Mutating a minibinder against the mRNA interferase RelE/StbE

The target is the mRNA interferase RelE/StbE from Hyphomicrobiales.

Target sequence: MKTVTYTSAALADLAKHRNRAAKIMDKVERYAADGLGNVKQLTGSPAKRLRVGDFRVIFEETATTITVSRIAPRGGIYD

Starting binder: QQQQQQQQQEEEREELRFLIQLASRNLRLFIRTARRIRRKLRNSRDRPEEYREFLRNEYRSFREQIRNAIRFIRRLRRRQRQQ

The predicted pose of the binder on its target:
């Protein structure tokens, strides 16, 4: 299972959407555990995005870690 | 009319409280992860130097994240006192 961490920016994003934060974090943890989820790599970037309902979770992934950098609503540049 | 401002102020307090909770959880995770990496290093004498150097770099990275998380939490608690 990969270790999930959040940048300060991602934590602030979660706090702005705190009524969805538990669901978002659960989906990230599930992806970290078994690789399941709606994930695509962003064009021209090592970053990936995981879809969680109306939100996109932007992250980078190594063999051992997932680092979430932003959480943004649908329809932005990370869609 | 004045209640919309009071509701916005309370929402901002709740948001900040939640952010501090998330940052504290994040810090505890960084500490646990750094400890795990240190144990792997202690147990890696028979492993290739590339693997050991990878672990050292990861340890260094998580130590930096611990320091940054502590500074971030201190800044958030200062903001909380100002509300």
């Amino acid at each position: 299972m990969k270790t999930v961490t959040y940048t300060s920016a991602a934590l602030a994003d979660l706090a702005k959407h705190r009524n969805r934060a538990a669901k978002i974090m659960d989906k990230v943890e599930r992806y970290a555990a078994d690789g399941l989820g709606n994930v695509k790599q962003l064009t021209g970037s090592p970053a990936k995005r995981l879809r969680v309902g109306d939100f996109r979770v932007i992250f980078e992934e190594t063999a051992t870690t997932i680092t979430v950098s932003r959480i943004a609503p649908r329809g932005g540049i990370y869609d | 009319q004045q209640q919309q401002q009071q509701q916005q102020q309370e929402e901002e307090r709740e948001e900040l409280r939640f952010l501090i909770q998330l940052a504290s959880r994040n810090l505890r995770l960084f500490i646990r992860t750094a400890r795990r990496i240190r144990r792997k290093l202690r147990n890696s004498r028979d492993r290739p130097e590339e693997y050991r150097e990878f672990l050292r770099n990861e340890y260094r990275s998580f130590r930096e994240q611990i320091r940054n998380a502590i500074r971030f939490i201190r800044r958030l608690r200062r903001r909380q006192r100002q509300q």

All structures and changes in binding described here come from prediction, not from measurement.

1. Per the model, binding after Ser61Tyr/Phe72Tyr, relative to the starting design, moves upward. Both positions lie in the binder's second helix. Ser61 has no lasting contact, whereas the longer Tyr61 just reaches the target's Thr67. Tyr72 rests against the target's Ser8, as Phe72 did. A little extra buried surface may help, but neither mutation can be credited alone. This mutant becomes the running best.

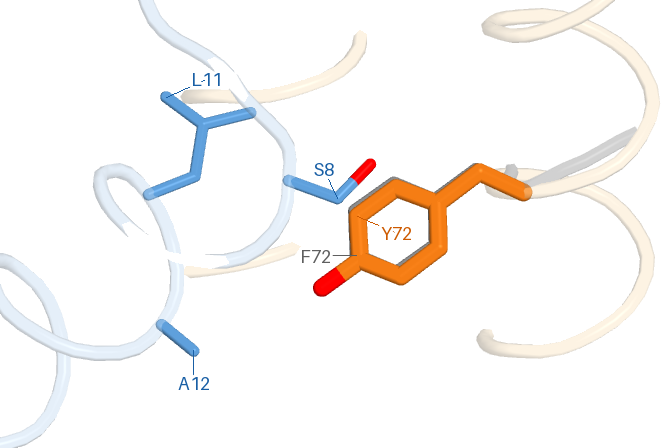
Phe72Tyr beside the target's Ser8, Leu11 and Ala12, with the old side chain in gray, the new one in orange and target residues in blue. Each close-up shows one of several predicted models, with close polar atoms joined by dashes; the discussion ignores those that don't recur across predictions.

2. Introduced into the binder's first helix, Glu14Gln/Glu15Tyr gives a predicted affinity that is severely compromised. Neutral Gln14 loses the salt bridge Glu14 made with the target's Arg18. Glu15 lay against the target's Ala15 and Lys16; Tyr15 instead meets Ala15, Arg18 and Ala21 and hydrogen-bonds to the Leu14 backbone. The binder shifts, and its Phe18 leaves that same patch for the target's Met25. The new contacts apparently do not repay the displacement, and we keep the running best.

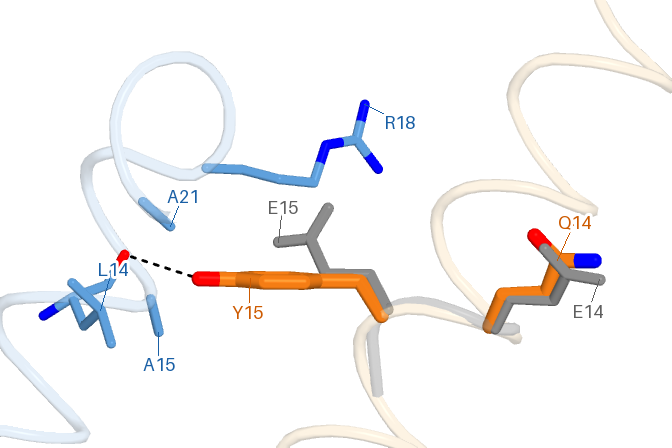
Glu15Tyr and Glu14Gln near the target's Leu14, Ala15, Arg18 and Ala21, with the old binder laid onto the new pose.

3. If we introduce Glu15Arg/Ile37Thr, what we expect to see is much looser binding. Position 37, in the first helix, has no steady partner before or after. Arg15 still touches the target's Ala15, but it loses Lys16 and brings a positive charge close to the target's Arg18. Repulsion plausibly contributes, and both mutations are dropped.

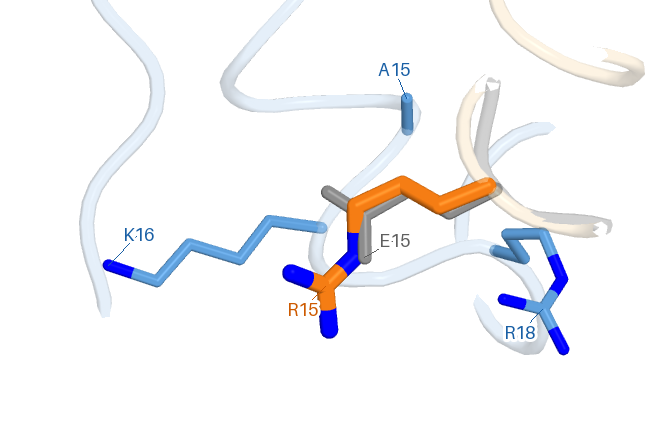
Glu15Arg with the target's Ala15, Lys16 and Arg18.

4. Our calculations indicate that Glu11Asp/Glu58Tyr strongly disfavors complex formation with the target. Asp11, in the first helix, preserves Glu11's salt bridge to the target's Arg18. In the second helix, Glu58 hydrogen-bonds to the target's Thr64, while Tyr58 merely leans on Thr64 and Thr65. The lost bond is the likelier culprit, since a carboxylate is a good partner for a threonine hydroxyl. The running best stands.

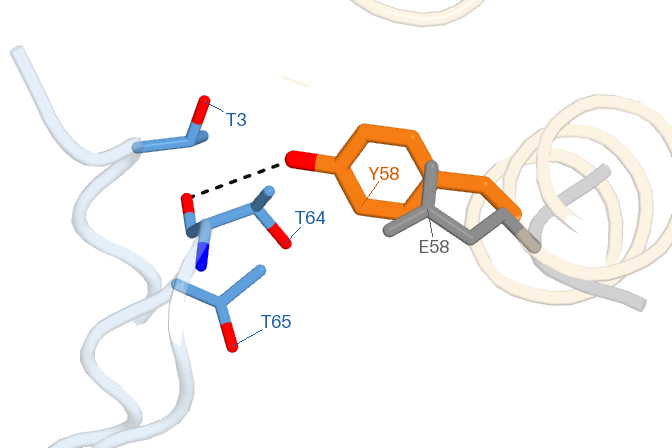
Glu58Tyr with the target's Thr3, Thr64 and Thr65.

5. Per the model, binding after Glu15Tyr/Glu58Gln, relative to the running best, moves sharply downward. Tyr15 retains the target's Ala15 but not Lys16. Gln58 is nearly the shape of glutamate, yet it only grazes the target's Thr64 and the hydrogen bond disappears. Shape alone seems insufficient at 58, though either mutation could account for the loss. Neither is kept.

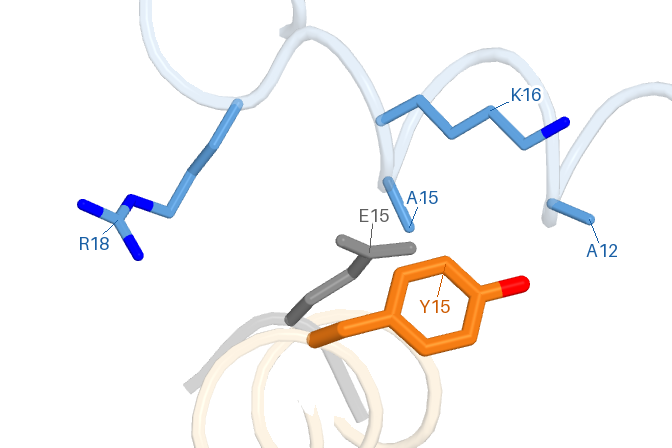
Glu15Tyr with the target's Ala12, Ala15, Lys16 and Arg18.

6. Introduced into the binder, Glu14Asp/Glu15Met gives a computed affinity that is badly compromised. The original glutamates supply a salt bridge to the target's Arg18 and contacts with its Ala15 and Lys16. The mutant cannot be placed reliably on the target, so we cannot say what the shorter acid or the uncharged methionine does there. We discard it.

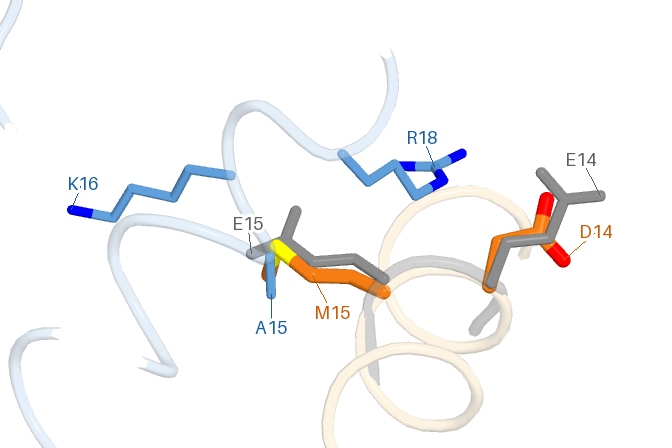
Glu15Met and Glu14Asp with the target's Ala15, Lys16 and Arg18.

7. If we introduce Glu15Arg/Tyr72Phe, the model shows far looser binding. Position 72 returns to its starting residue and still sits against the target's Ser8. Arg15 again keeps the target's Ala15, gives up Lys16 and approaches the like-charged Arg18. Seeing this loss with a different companion mutation makes Arg15 the main suspect. The running best is unchanged.

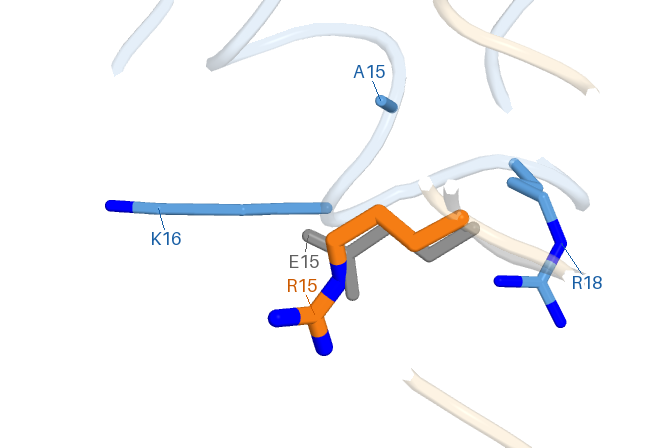
Glu15Arg beside the target's Ala15, Lys16 and Arg18.

8. Our calculations indicate that Glu11His/Glu58Ser heavily disfavors complex formation. His11 does not replace the salt bridge to the target's Arg18, and Ser58, probably too short, does not replace the hydrogen bond to the target's Thr64. Neither new residue holds any lasting contact. Polar links vanish from both helices at once, so we cannot divide the cost, and the mutant is set aside.

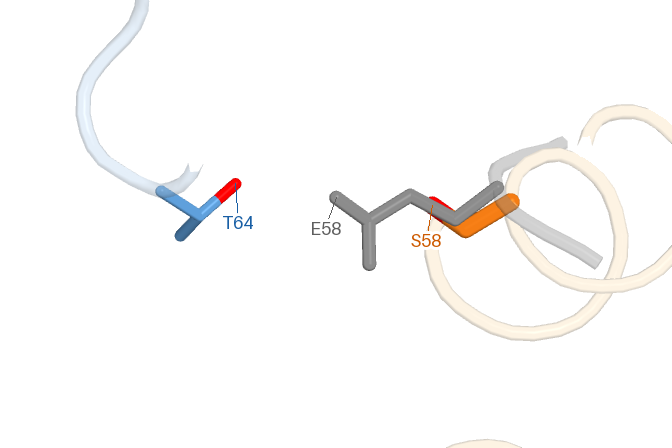
Glu58Ser with the target's Thr64.

9. Per the model, binding after Glu15Leu/Tyr72Trp, relative to the running best, drops steeply. Leucine removes the acid beside the target's Ala15 and Lys16, and tryptophan enlarges the ring that lay against the target's Ser8. No trustworthy arrangement of the complex emerges, leaving no new contacts to explain the result. Neither mutation goes forward.

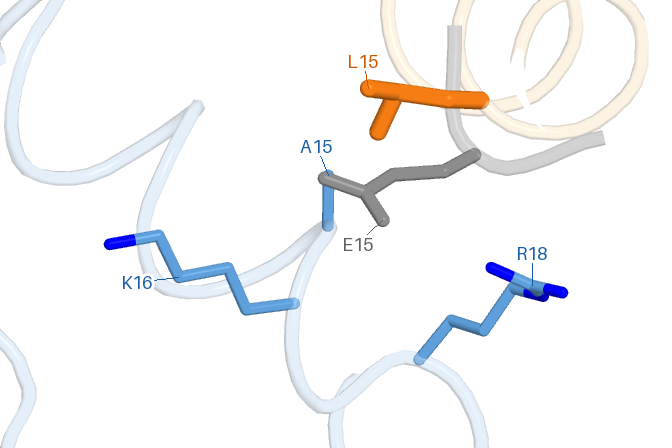
Glu15Leu with the target's Ala15, Lys16 and Arg18.

10. Introduced into the binder, Ser24Tyr/Phe30Gln gives a predicted affinity that is improved. Both positions are in the first helix, and 24 has no steady contact as either residue. Gln30 lies against the target's Thr5, as Phe30 did, so this strand residue does not seem to need an aromatic partner. Elsewhere, the binder's Asn26 settles against the target's Tyr6, while its Phe54 touches, and its Glu58 hydrogen-bonds to, the target's Thr62. The benefit may therefore come indirectly from better seating. This mutant is the new running best.

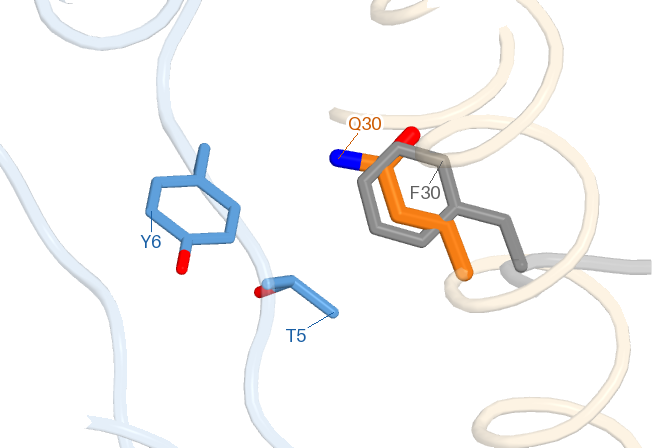
Phe30Gln with the target's Thr5 and Tyr6.

11. If we introduce Leu22Asp/Leu29Ile, what we expect is much looser binding. In the first helix, Leu22 nestles against the target's Leu14 and Met25, and Leu29 brushes its Val4 and Thr5. Neither replacement keeps a steady contact, and the binder adopts a different pose. Burying a charged aspartate against hydrophobic side chains is costly, which probably explains much of the loss. Both leucines stay.

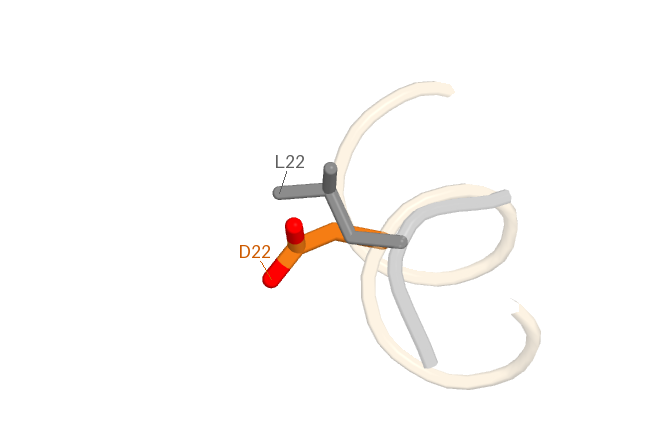
Leu22Asp, with the old binder laid onto the new pose and no target residue close enough to be drawn.

12. Our calculations indicate that Glu11Leu/Leu22Phe disfavors complex formation. Leu11 in the binder forfeits the salt bridge to the target's Arg18. Phe22 keeps the target's Met25 but trades its Leu14 for its Tyr6 and Leu11. Meanwhile, the binder's Glu15 and Phe18 both lose the target's Ala15, and Phe18 also loses Ala21. The ring suits a hydrophobic patch chemically, but its bulk may unsettle its neighbors. We stay with the running best.

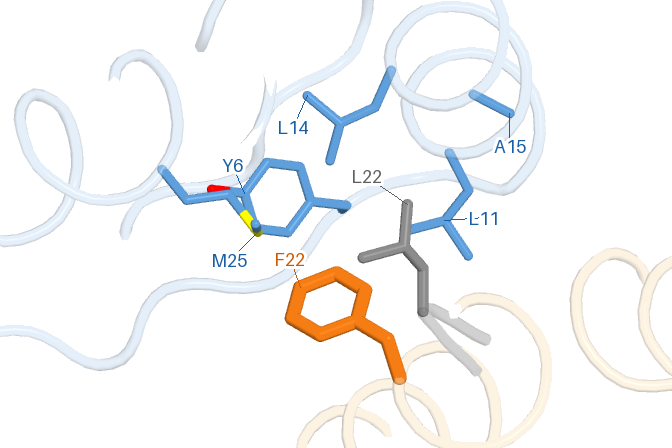
Leu22Phe among the target's Tyr6, Leu11, Leu14, Ala15 and Met25.

13. Per the model, binding after Glu14Val/Thr33Ser, relative to the running best, moves neither up nor down to any real extent. Glu14 by now only skims the target's Arg18, and Val14 rests against it. In the same helix, Thr33 lightly touches the target's Thr3, Thr5 and Thr65, and Ser33 only Thr3. Hydrogen bonds form to the target's Thr5 while contacts with its Thr62 lapse, perhaps an even exchange. The mutant is not adopted.

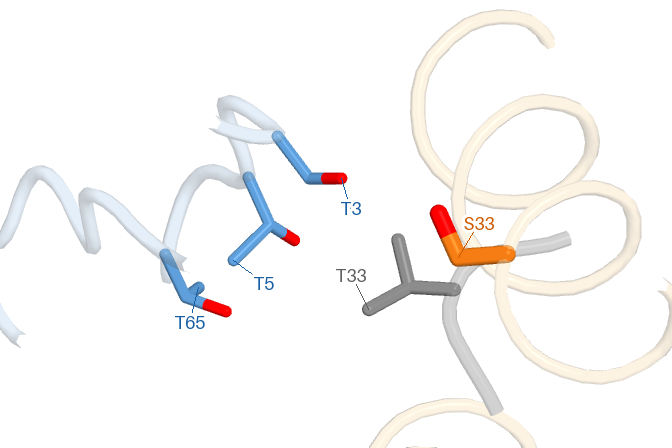
Thr33Ser with the target's Thr3, Thr5 and Thr65.

14. Introduced into the binder, Glu15Asp/Phe54Trp gives a modelled affinity that is greatly compromised. Trp54, in the second helix, keeps Phe54's contact with the target's Thr62. Asp15 forms a salt bridge with the target's Arg18 but abandons Ala15 and Lys16, and the binder's Glu58 loses its bond to the target's Thr64. Negative charge alone may not suffice at 15, where glutamate's extra length could matter, although Trp54 may share the blame. We keep neither mutation.

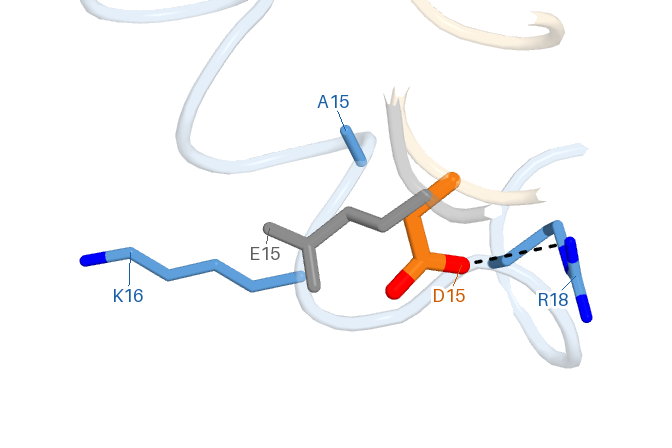
Glu15Asp with the target's Ala15, Lys16 and Arg18.

15. If we introduce Lys40Leu/Glu58Met, the predicted result is looser binding. Lys40, in the first helix, gives up only a glancing contact with the target's Thr64. Met58 cannot reproduce the hydrogen bonds from Glu58 to the target's Thr62 and Thr64, and just brushes Thr65. As with the other replacements at 58, weaker predicted binding accompanies the loss of polar contact with this loop. The running best remains.

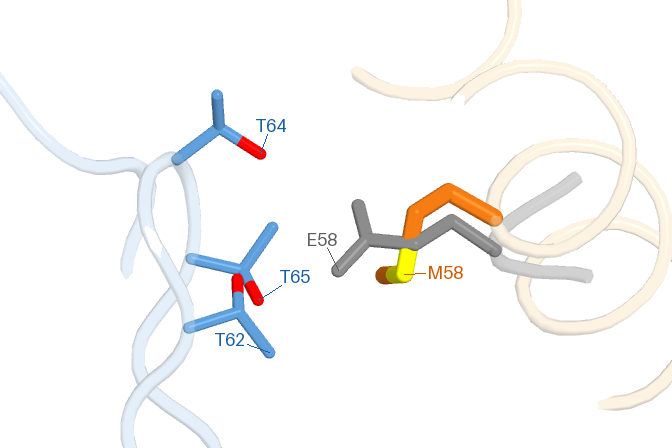
Glu58Met with the target's Thr62, Thr64 and Thr65.

16. Our calculations indicate that Glu15Lys/Tyr72His strongly disfavors complex formation. His72 maintains the contact with the target's Ser8, while Lys15 holds the target's Ala15 and loses Lys16. The binder's Arg25 gains a salt bridge to the target's Glu29, and its Asn26 a hydrogen bond to Thr5, without rescuing the mutant. Every replacement of Glu15 so far has lost the Lys16 contact or a reliable pose, suggesting that glutamate's reach and charge work together. This pair is also dropped.

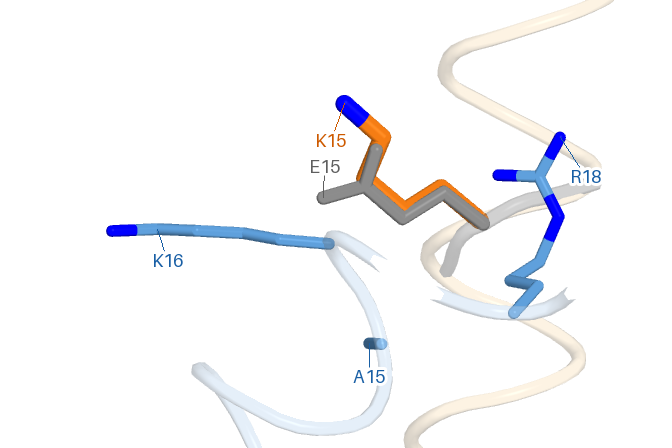
Glu15Lys with the target's Ala15, Lys16 and Arg18.

17. Per the model, binding after Gln30Asn/Lys40Ile, relative to the running best, stays about level. The shorter Asn30 still meets the target's Thr5, and Ile40 loses the faint touch on the target's Thr64. The hydrogen bond to the target's Thr3 passes from the binder's Arg36 to its Thr33. Lys40 thus looks dispensable, which points to Glu58Met as the cause of the loss in mutant 15. We retain the running best.

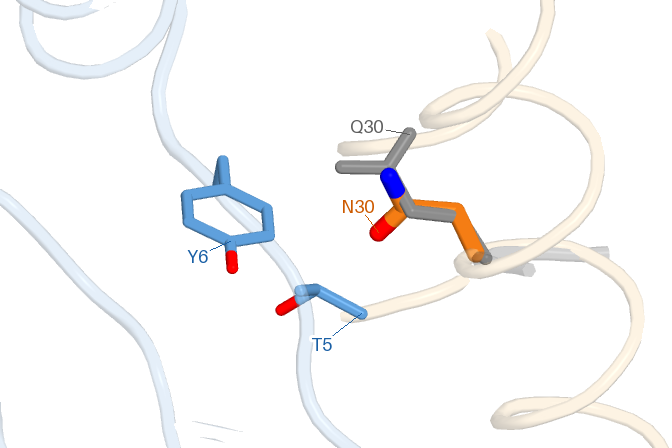
Gln30Asn with the target's Thr5 and Tyr6.

18. Introduced into the binder, Asn26Ser/Phe62Tyr gives a predicted affinity that is roughly conserved. Asn26 hydrogen-bonds to the backbone of the target's Tyr6 and lies against Tyr6 and Leu11; the smaller Ser26 only grazes them. In the second helix, Phe62 covers the target's Thr5 and Thr65, whereas Tyr62 covers Thr3 and Thr5 and hydrogen-bonds to Thr65. One bond may offset the other, but the mutant is not carried forward.

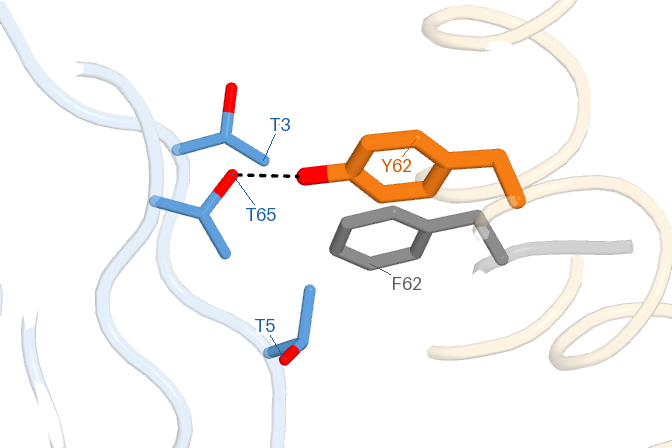
Phe62Tyr with the target's Thr3, Thr5 and Thr65.

19. If we introduce Arg25Met/Gln30Arg, what we expect to see is tighter binding. In the first helix, Arg25 only loosely touches the target's Met25 and Glu29, whereas the binder's new methionine fits against the target's Tyr6 and Met25. Arg30 keeps the contact with the target's Thr5 and adds a hydrogen bond to the Tyr6 backbone. The binder's Leu29 also gains the target's Tyr6, and its Leu22 gains Ala15. Hydrophobic contact and backbone bonding could both contribute, and this mutant becomes the running best.

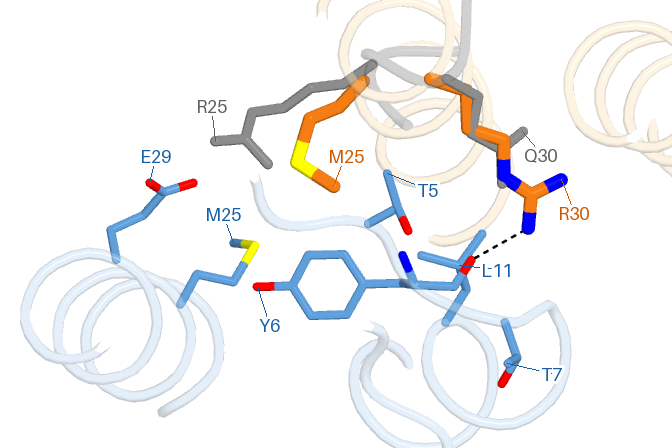
Gln30Arg and Arg25Met with the target's Thr5, Tyr6, Thr7, Leu11, Met25 and Glu29.

The best design overall is mutant 19, which carries Ser24Tyr/Arg25Met/Phe30Arg/Ser61Tyr/Phe72Tyr relative to the start. It is predicted to bind far better than the starting design, and its interface is modelled with confidence.

Final binder: QQQQQQQQQEEEREELRFLIQLAYMNLRLRIRTARRIRRKLRNSRDRPEEYREFLRNEYRYFREQIRNAIRYIRRLRRRQRQQ

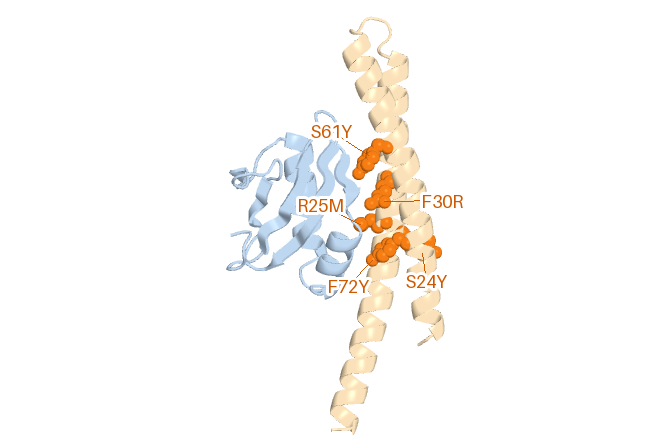
The whole final complex, with the target in pale blue, the binder in pale orange and the side chains that differ from the start as orange spheres.

What does this target want from a binder? The predictions favor a first helix that lays hydrophobic side chains, namely Phe18, Leu19, Leu22, Met25 and Leu29, across the target's Tyr6, Leu11, Leu14, Ala15, Ala21 and Met25. Along the target's first strand they favor polar partners: Asn26 and Arg30 bonding to the Tyr6 backbone, and Thr33 to Thr3. From the second helix, aromatic rings at 54, 62 and 72 rest on the target's Ala63, its Thr5 and Thr65, and its Ser8, respectively.

Above all, the predictions favor keeping two of the binder's glutamates: Glu15 beside the target's Ala15 and Lys16, and Glu58 bonded to its Thr62 and Thr64. Every mutant that replaces either is predicted to bind worse, even with aspartate at 15 or glutamine at 58. The calculations also argue against positive charge near the target's Arg18, against an acid or a bulky ring at binder position 22 and, less clearly, against altering Glu11. Binder positions 14, 26, 30, 33, 40 and 62 appear more forgiving. Because the mutations all come in pairs, each preference for a single position remains an inference.